Side-chain swaps in a minibinder against a helix-turn-helix protein

The target, a helix-turn-helix protein from Eubacteriales: MNMEIKDRIKELRESTGMNRKEFCEYFGIPYRTVTEWERGTRKMPDYVFRLLAYKIKMENFAGKEEANEESDN

The starting binder, 75 residues long: MSRRARRRLARLLDILAEDLRAIAARLEAAGDSPETRDDAEIVRNLALDFARFAEKYGDEEQAREIRRLARLFEQ

Folding the sequences together gives this model.
């Protein structure tokens, strides 16, 4: 069973706990674009998906490291 | 940050730089369309974020390379 990109982007967004408005604000992406990606009326390029995933991963990682450093003090 | 965490982050930044090079080539080869222009703008904004991220958390060589790559997506 292959998941289509529209399902994968919705899954990615939901994994962050963000609604569409929050997600758009976080990435600076127009609300219409994210809506069309999730509905499948506009195909999201796979490389855009990867860049969004990279940003989430890196900022989660950096957020944890910053918090840990403050805790250690 | 820990040495292990820095190595892991450095690896992620290297993978990112490789992807940005490939994406730049694909966008250069792509036809001009409203959708392609919108996608390119999204990539440009993300690349600028990655450059700032690399300046804060990466090493100087990685940060310089990612900033150079981000410029490929400017109009």

The site follows the target's helical stretch from Tyr47 to Glu69, where nonpolar residues mix with charged ones, and includes a patch around its Ile29, Trp37 and Arg42. Two binder helices face this surface. All structures and binding verdicts here come from computation, not measurement.

Each mutant is compared with the parent sequence, the best design so far, and its swaps carry forward only if it ranks higher. Residues belong to the binder unless marked as the target's.

Problem: Following L46G and D49Y, how does predicted binding compare with that of the parent sequence?

Solution: It is worse. In helix 2, Leu46 rests against target Leu51 and Leu52, while glycine makes no lasting contact. Tyr49 trades a salt bridge to target Lys55 for packing there and a hydrogen bond to target Glu59. Lost hydrophobic packing is a plausible cause, though neither swap is isolated.

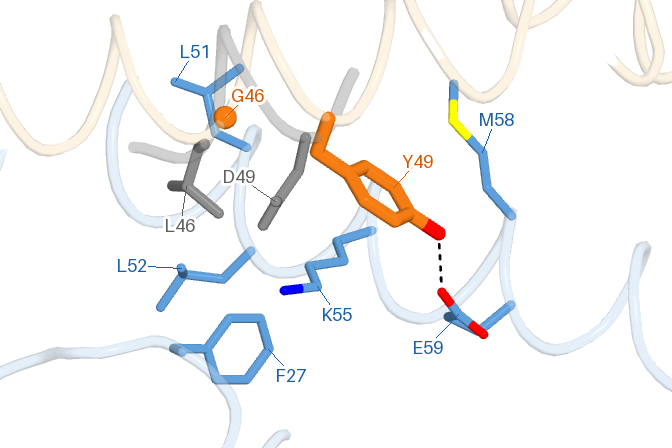
L46G and D49Y, with old side chains gray, new ones orange, and target residues including Leu51, Lys55 and Glu59 blue. The close-ups each come from a single predicted structure, whose polar contacts are dashed; a bond that most other predictions lack is treated as absent in the text.

Problem: Is modelled binding impaired by I42W?

Solution: Yes, it is impaired. Ile42 in helix 2 fits against target Ile29 and Trp37. Tryptophan lies on target Val48, Leu51 and Leu52 instead, and Asp38 loses its salt bridge to target Arg42. The ring seems too bulky for the original spot.

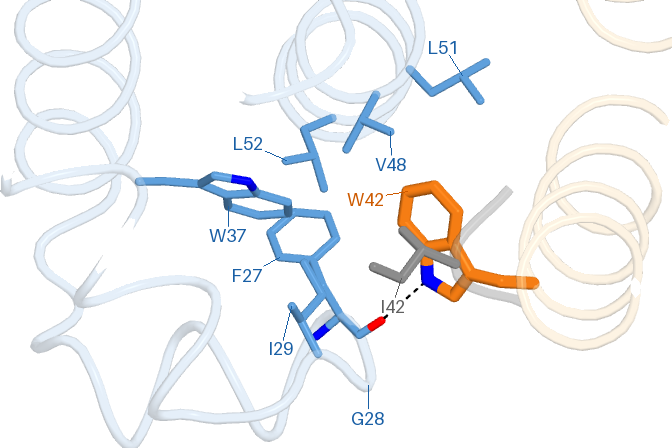
I42W with target Ile29, Trp37, Val48, Leu51 and Leu52.

Problem: What verdict would you give L12A?

Solution: Favourable; predicted binding goes up. Leu12 in helix 1 leans on target Lys57, whereas alanine only grazes target Met58. Elsewhere, Leu46 gains contact with target Phe27, and Met1 with target Ala62. A smaller side chain may let the binder settle better. L12A joins the parent sequence.

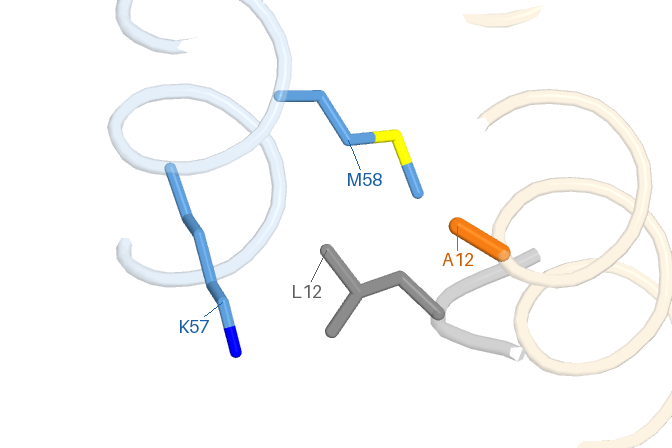
L12A with target Lys57 and Met58.

Problem: Classify I42T as affinity-enhancing, affinity-reducing or neutral.

Solution: It is predicted to be neutral. Threonine keeps the contact with target Ile29 but gives up target Trp37. Its branched shape resembles isoleucine's and may preserve enough of the fit.

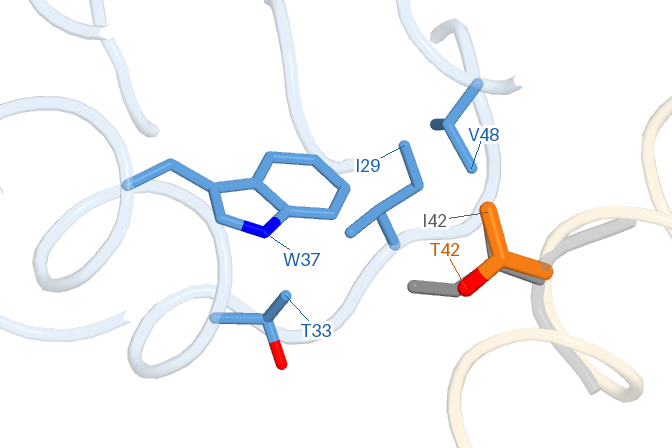
I42T with target Ile29, Thr33 and Trp37.

Problem: Are A5R and D19E together a help, a hindrance or neither?

Solution: A hindrance to computed binding. In helix 1, Arg5 forms a salt bridge to target Glu65 but loses alanine's packing on target Phe61. Glu19 keeps the bridge to target Arg50 but lacks aspartate's hydrogen bond and packing with target Tyr54. The added charge pair apparently cannot repay these losses.

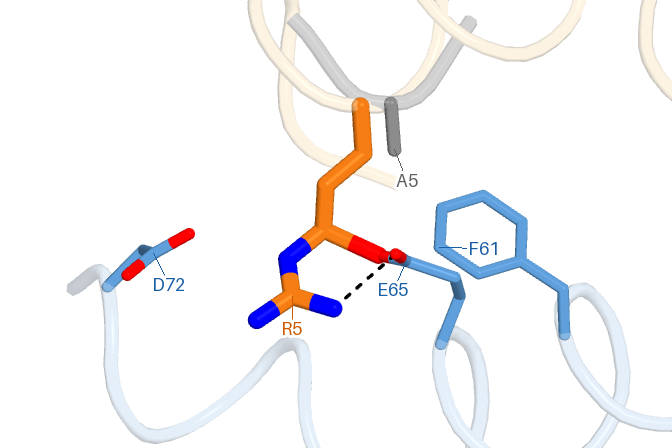
A5R with target Phe61 and Glu65.

Problem: Does the mutant with S2R and F50E lose or gain affinity?

Solution: It loses a great deal of predicted affinity. In the parent sequence, the backbone of loop residue Ser2 hydrogen-bonds to target Glu69, and Phe50 in helix 2 nestles among target Leu51, Tyr54, Lys55 and Met58. The mutant cannot be placed reliably on the target. Burying a charge at position 50 is probably costly, though S2R may contribute.

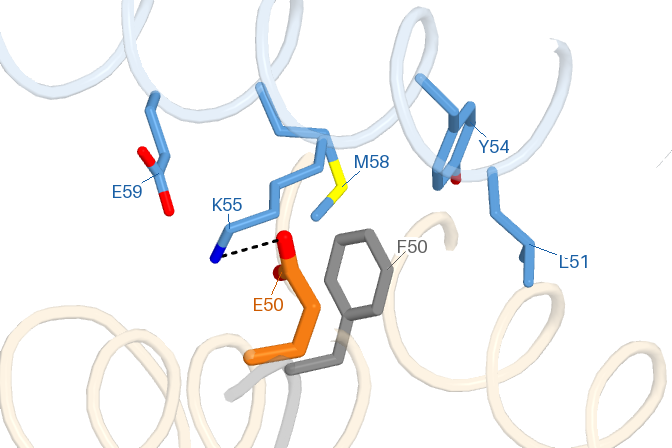
F50E with target Leu51, Tyr54, Lys55 and Met58.

Problem: With D19P and F50W, how does the binder compare with the parent sequence?

Solution: It is expected to bind far worse. Pro19 gives up the salt bridge to target Arg50 and the hydrogen bond to target Tyr54. Trp50 keeps target Tyr54 and Met58 but loses target Leu51 and Lys55. Proline may distort helix 1, the larger ring may fit poorly, or both.

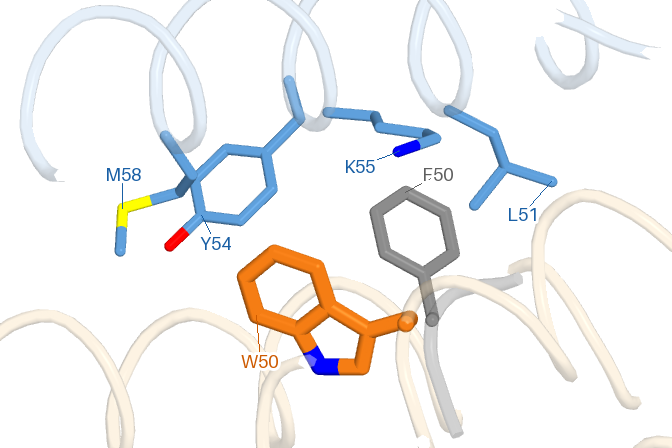
F50W with target Leu51, Tyr54, Lys55 and Met58.

Problem: Do S2D and Y57E impair predicted binding?

Solution: Yes, they do. Tyr57 in helix 2 lies against target Ala62 and hydrogen-bonds to target Glu66, while Ser2 bonds to target Glu69. Neither replacement holds a stable contact, and Met1 also loses its bond to target Glu69. This acidic stretch probably repels the added negative charges.

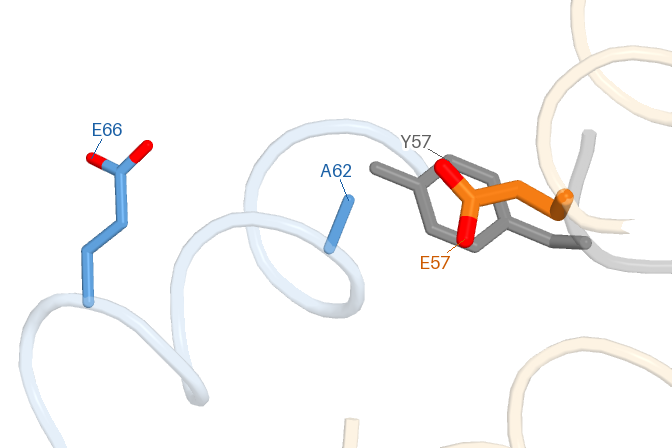
Y57E with target Ala62 and Glu66.

Problem: What is your verdict on L9Y?

Solution: Unfavourable; modelled binding goes down. Like leucine, Tyr9 in helix 1 meets target Phe61, and it adds hydrogen bonds to the backbone of target Phe61 and Ala62. However, Ala5 and Met1 lose their packing on those residues, suggesting that the ring displaces its neighbours.

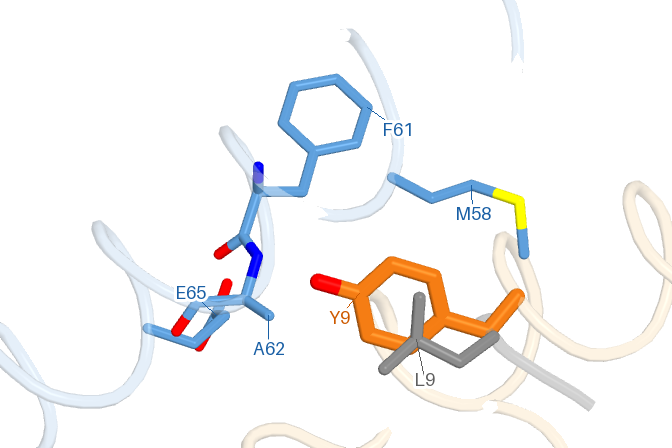
L9Y with target Phe61 and Ala62.

Problem: Is F53W affinity-enhancing, affinity-reducing or neutral?

Solution: Affinity-reducing, as computed. Either ring at this helix 2 position touches target Met58, Glu59 and Ala62, so local contacts do not explain the drop. Extra bulk may shift the binder, since Leu9 parts from target Phe61, and Met1 from target Ala62 and Glu69.

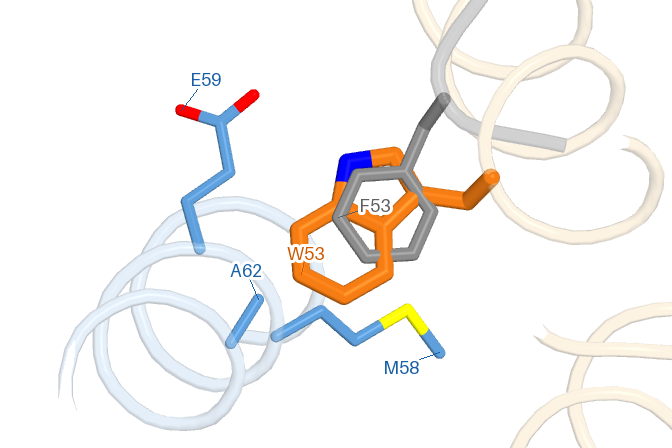
F53W with target Met58, Glu59 and Ala62.

Problem: Would you call D39L with D49G a help, a hindrance or neither?

Solution: A help to predicted binding. These helix 2 swaps remove salt bridges to target Arg42 and Lys55, respectively. Leu39 still rests on target Pro45, Glu35 now pairs with target Arg42, and Leu13 meets target Met58. Leucine may suit the nonpolar proline ring better, but the credit cannot be divided. Both swaps enter the parent sequence.

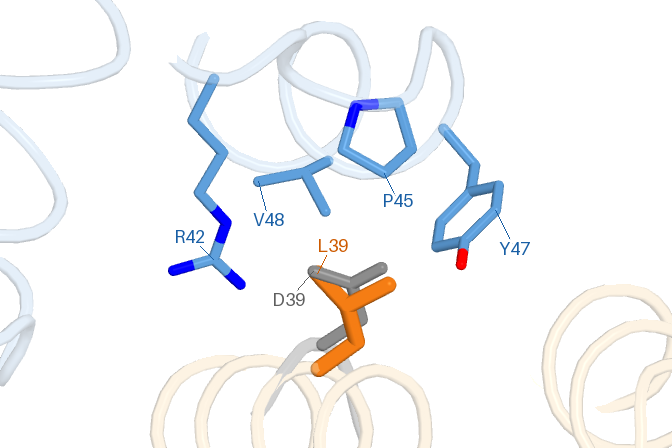
D39L with target Arg42 and Pro45.

Problem: Does the A12G mutant lose or gain affinity?

Solution: Neither is predicted. Alanine's faint contact with target Met58 gives way to a backbone hydrogen bond with target Tyr54, while Asp19 stops packing on that ring. Smallness seems to be what counts at position 12. Alanine stays.

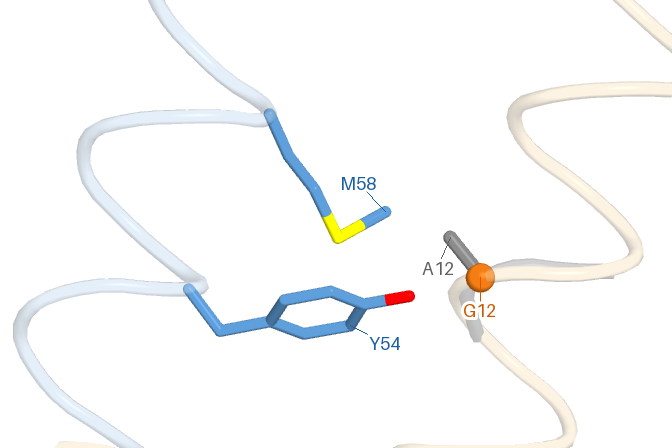
A12G with target Tyr54 and Met58.

Problem: Following R26G and N45D, how does the binder compare with the parent sequence?

Solution: It is expected to bind comparably. Removing Arg26 from helix 1 sacrifices a salt bridge to target Asp46 and packing on target Tyr47, but also takes a positive charge away from target Arg50. These effects may cancel. Position 45 in helix 2 only brushes target Gly28 either way.

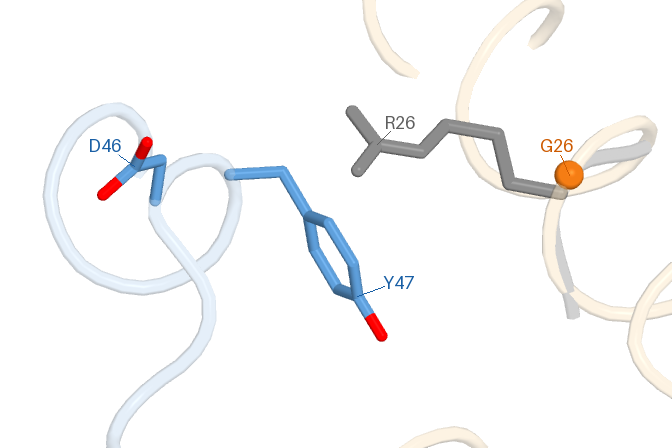
R26G with target Asp46 and Tyr47.

Problem: Is modelled binding impaired by L16V and F50Y?

Solution: Not at all; it is enhanced. Val16 in helix 1 keeps leucine's contact with target Tyr54. Tyr50 leaves that residue but still sits on target Leu51, Lys55 and Met58, adding hydrogen bonds to the backbone of the first two. Ala12 now reaches target Tyr54, although Asp19 and Arg26 lose their salt bridges. The hydroxyl and the smaller valine may both contribute, and both join the parent sequence.

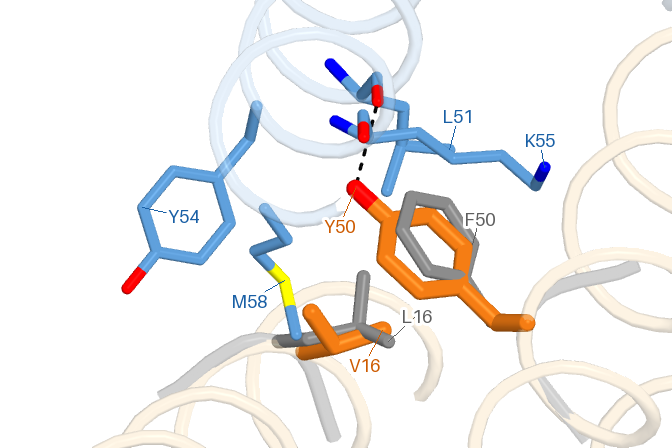
F50Y and L16V with target Leu51, Tyr54, Lys55 and Met58.

Problem: What verdict would you give I42S with F53Y?

Solution: Very unfavourable; predicted binding falls sharply. Ile42 packs against target Ile29, Pro30 and Trp37, whereas serine only skims target Thr33 and Trp37. Tyr53 gains a hydrogen bond to the backbone of target Met58 but loses target Ala62, and Glu35 separates from target Arg42. Poorer packing in both places is a likely cause.

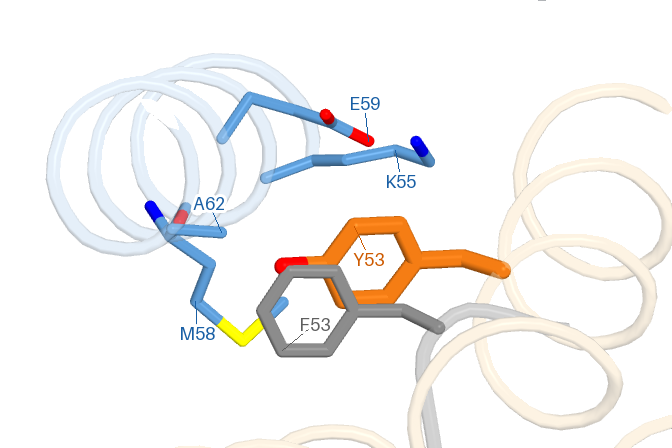
F53Y with target Lys55, Met58, Glu59 and Ala62.

Problem: Classify R8L with E35M as affinity-enhancing, affinity-reducing or neutral.

Solution: Neutral, by prediction. Arg8 in helix 1 rests on target Phe61, and Glu35 in helix 2 pairs with target Arg42. Their replacements hardly reach these partners. Both contacts appear dispensable, the latter perhaps because Asp38 also pairs with that arginine.

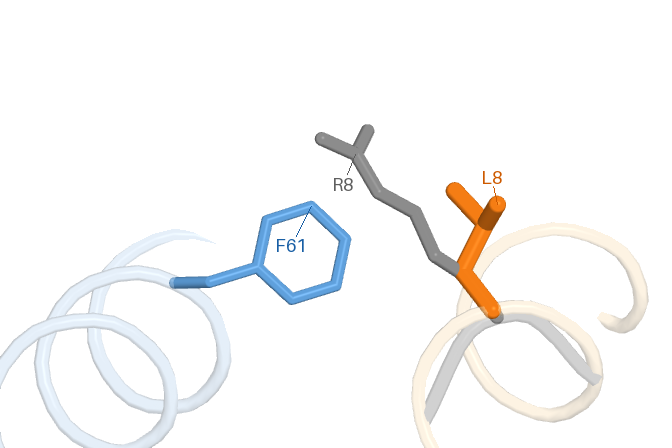
R8L with target Phe61.

Problem: Are L9Y and V16W together a help, a hindrance or neither?

Solution: A hindrance to modelled binding. Both rings keep the old partners, with Tyr9 adding target Met58 and Ala62, and Trp16 adding target Lys55 and Met58. Yet Met1 loses its hold on target Ala62, Glu65 and Glu69, and Arg8 nears the like-charged target Lys57. The bulk may push helix 1 out of place.

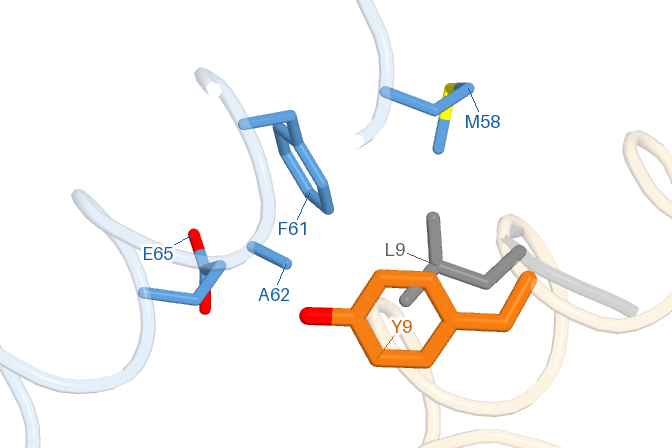
L9Y with target Met58, Phe61 and Ala62.

Problem: Does the binder lose or gain affinity with F53Y alone?

Solution: It loses predicted affinity. Tyrosine retains target Glu59 and Ala62 but loses phenylalanine's packing on target Met58, so the hydroxyl seems poorly accommodated. The same parent sequence suffers more when I42S is included, which suggests that serine does harm of its own.

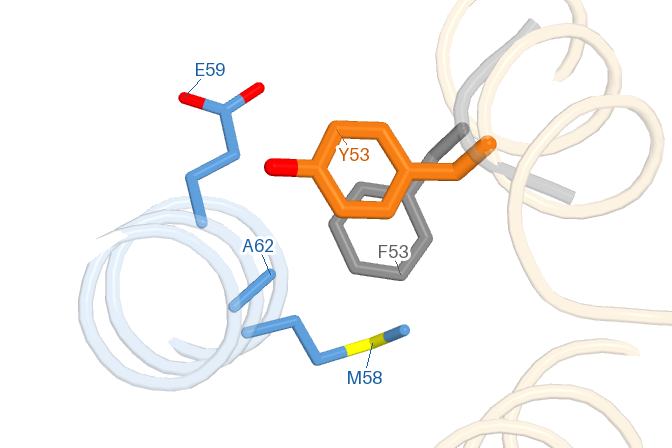
F53Y with target Met58, Glu59 and Ala62.

The best design overall carries L12A, L16V, D39L, D49G and F50Y, and is predicted to bind far better than the start, with a confidently modelled interface.

Its sequence: MSRRARRRLARALDIVAEDLRAIAARLEAAGDSPETRDLAEIVRNLALGYARFAEKYGDEEQAREIRRLARLFEQ

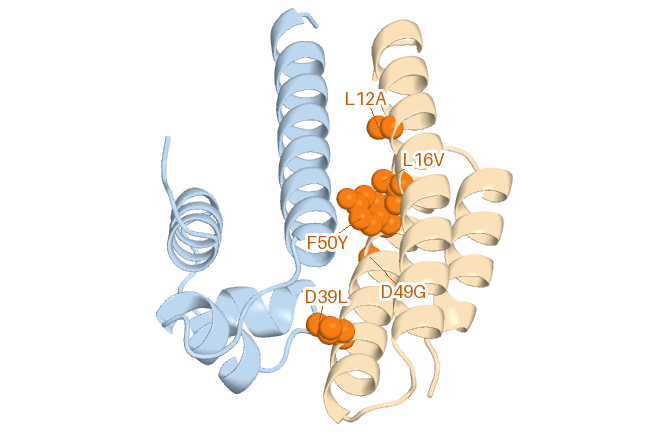
The final complex, with the target pale blue, the binder pale orange, and side chains that differ from the start as orange spheres.

The predictions favour a largely hydrophobic face on helix 2. This means Leu39 on target Pro45, a medium, branched residue at 42 against target Ile29, and Leu46 on target Phe27 and Leu51. Aromatic rings continue the face, with Tyr50 among target Leu51, Lys55 and Met58, Phe53 over target Met58 and Ala62, and Tyr57 bonded to target Glu66. On helix 1, they favour leucine at 9 against target Phe61, a small residue at 12, and a compact one at 16 beside target Tyr54. The evidence for positions 16, 39, 46, 50 and 57 comes only from paired swaps and is less certain.

The predictions disfavour tyrosine at 9, tryptophan or serine at 42, and tyrosine or tryptophan at 53. Paired swaps also caution against proline at 19, glycine at 46, tryptophan at 16 or 50, and acidic residues at 50 or facing target Glu66 and Glu69. Several salt bridges appear expendable, so a close fit seems to matter more to this target than extra charge pairs.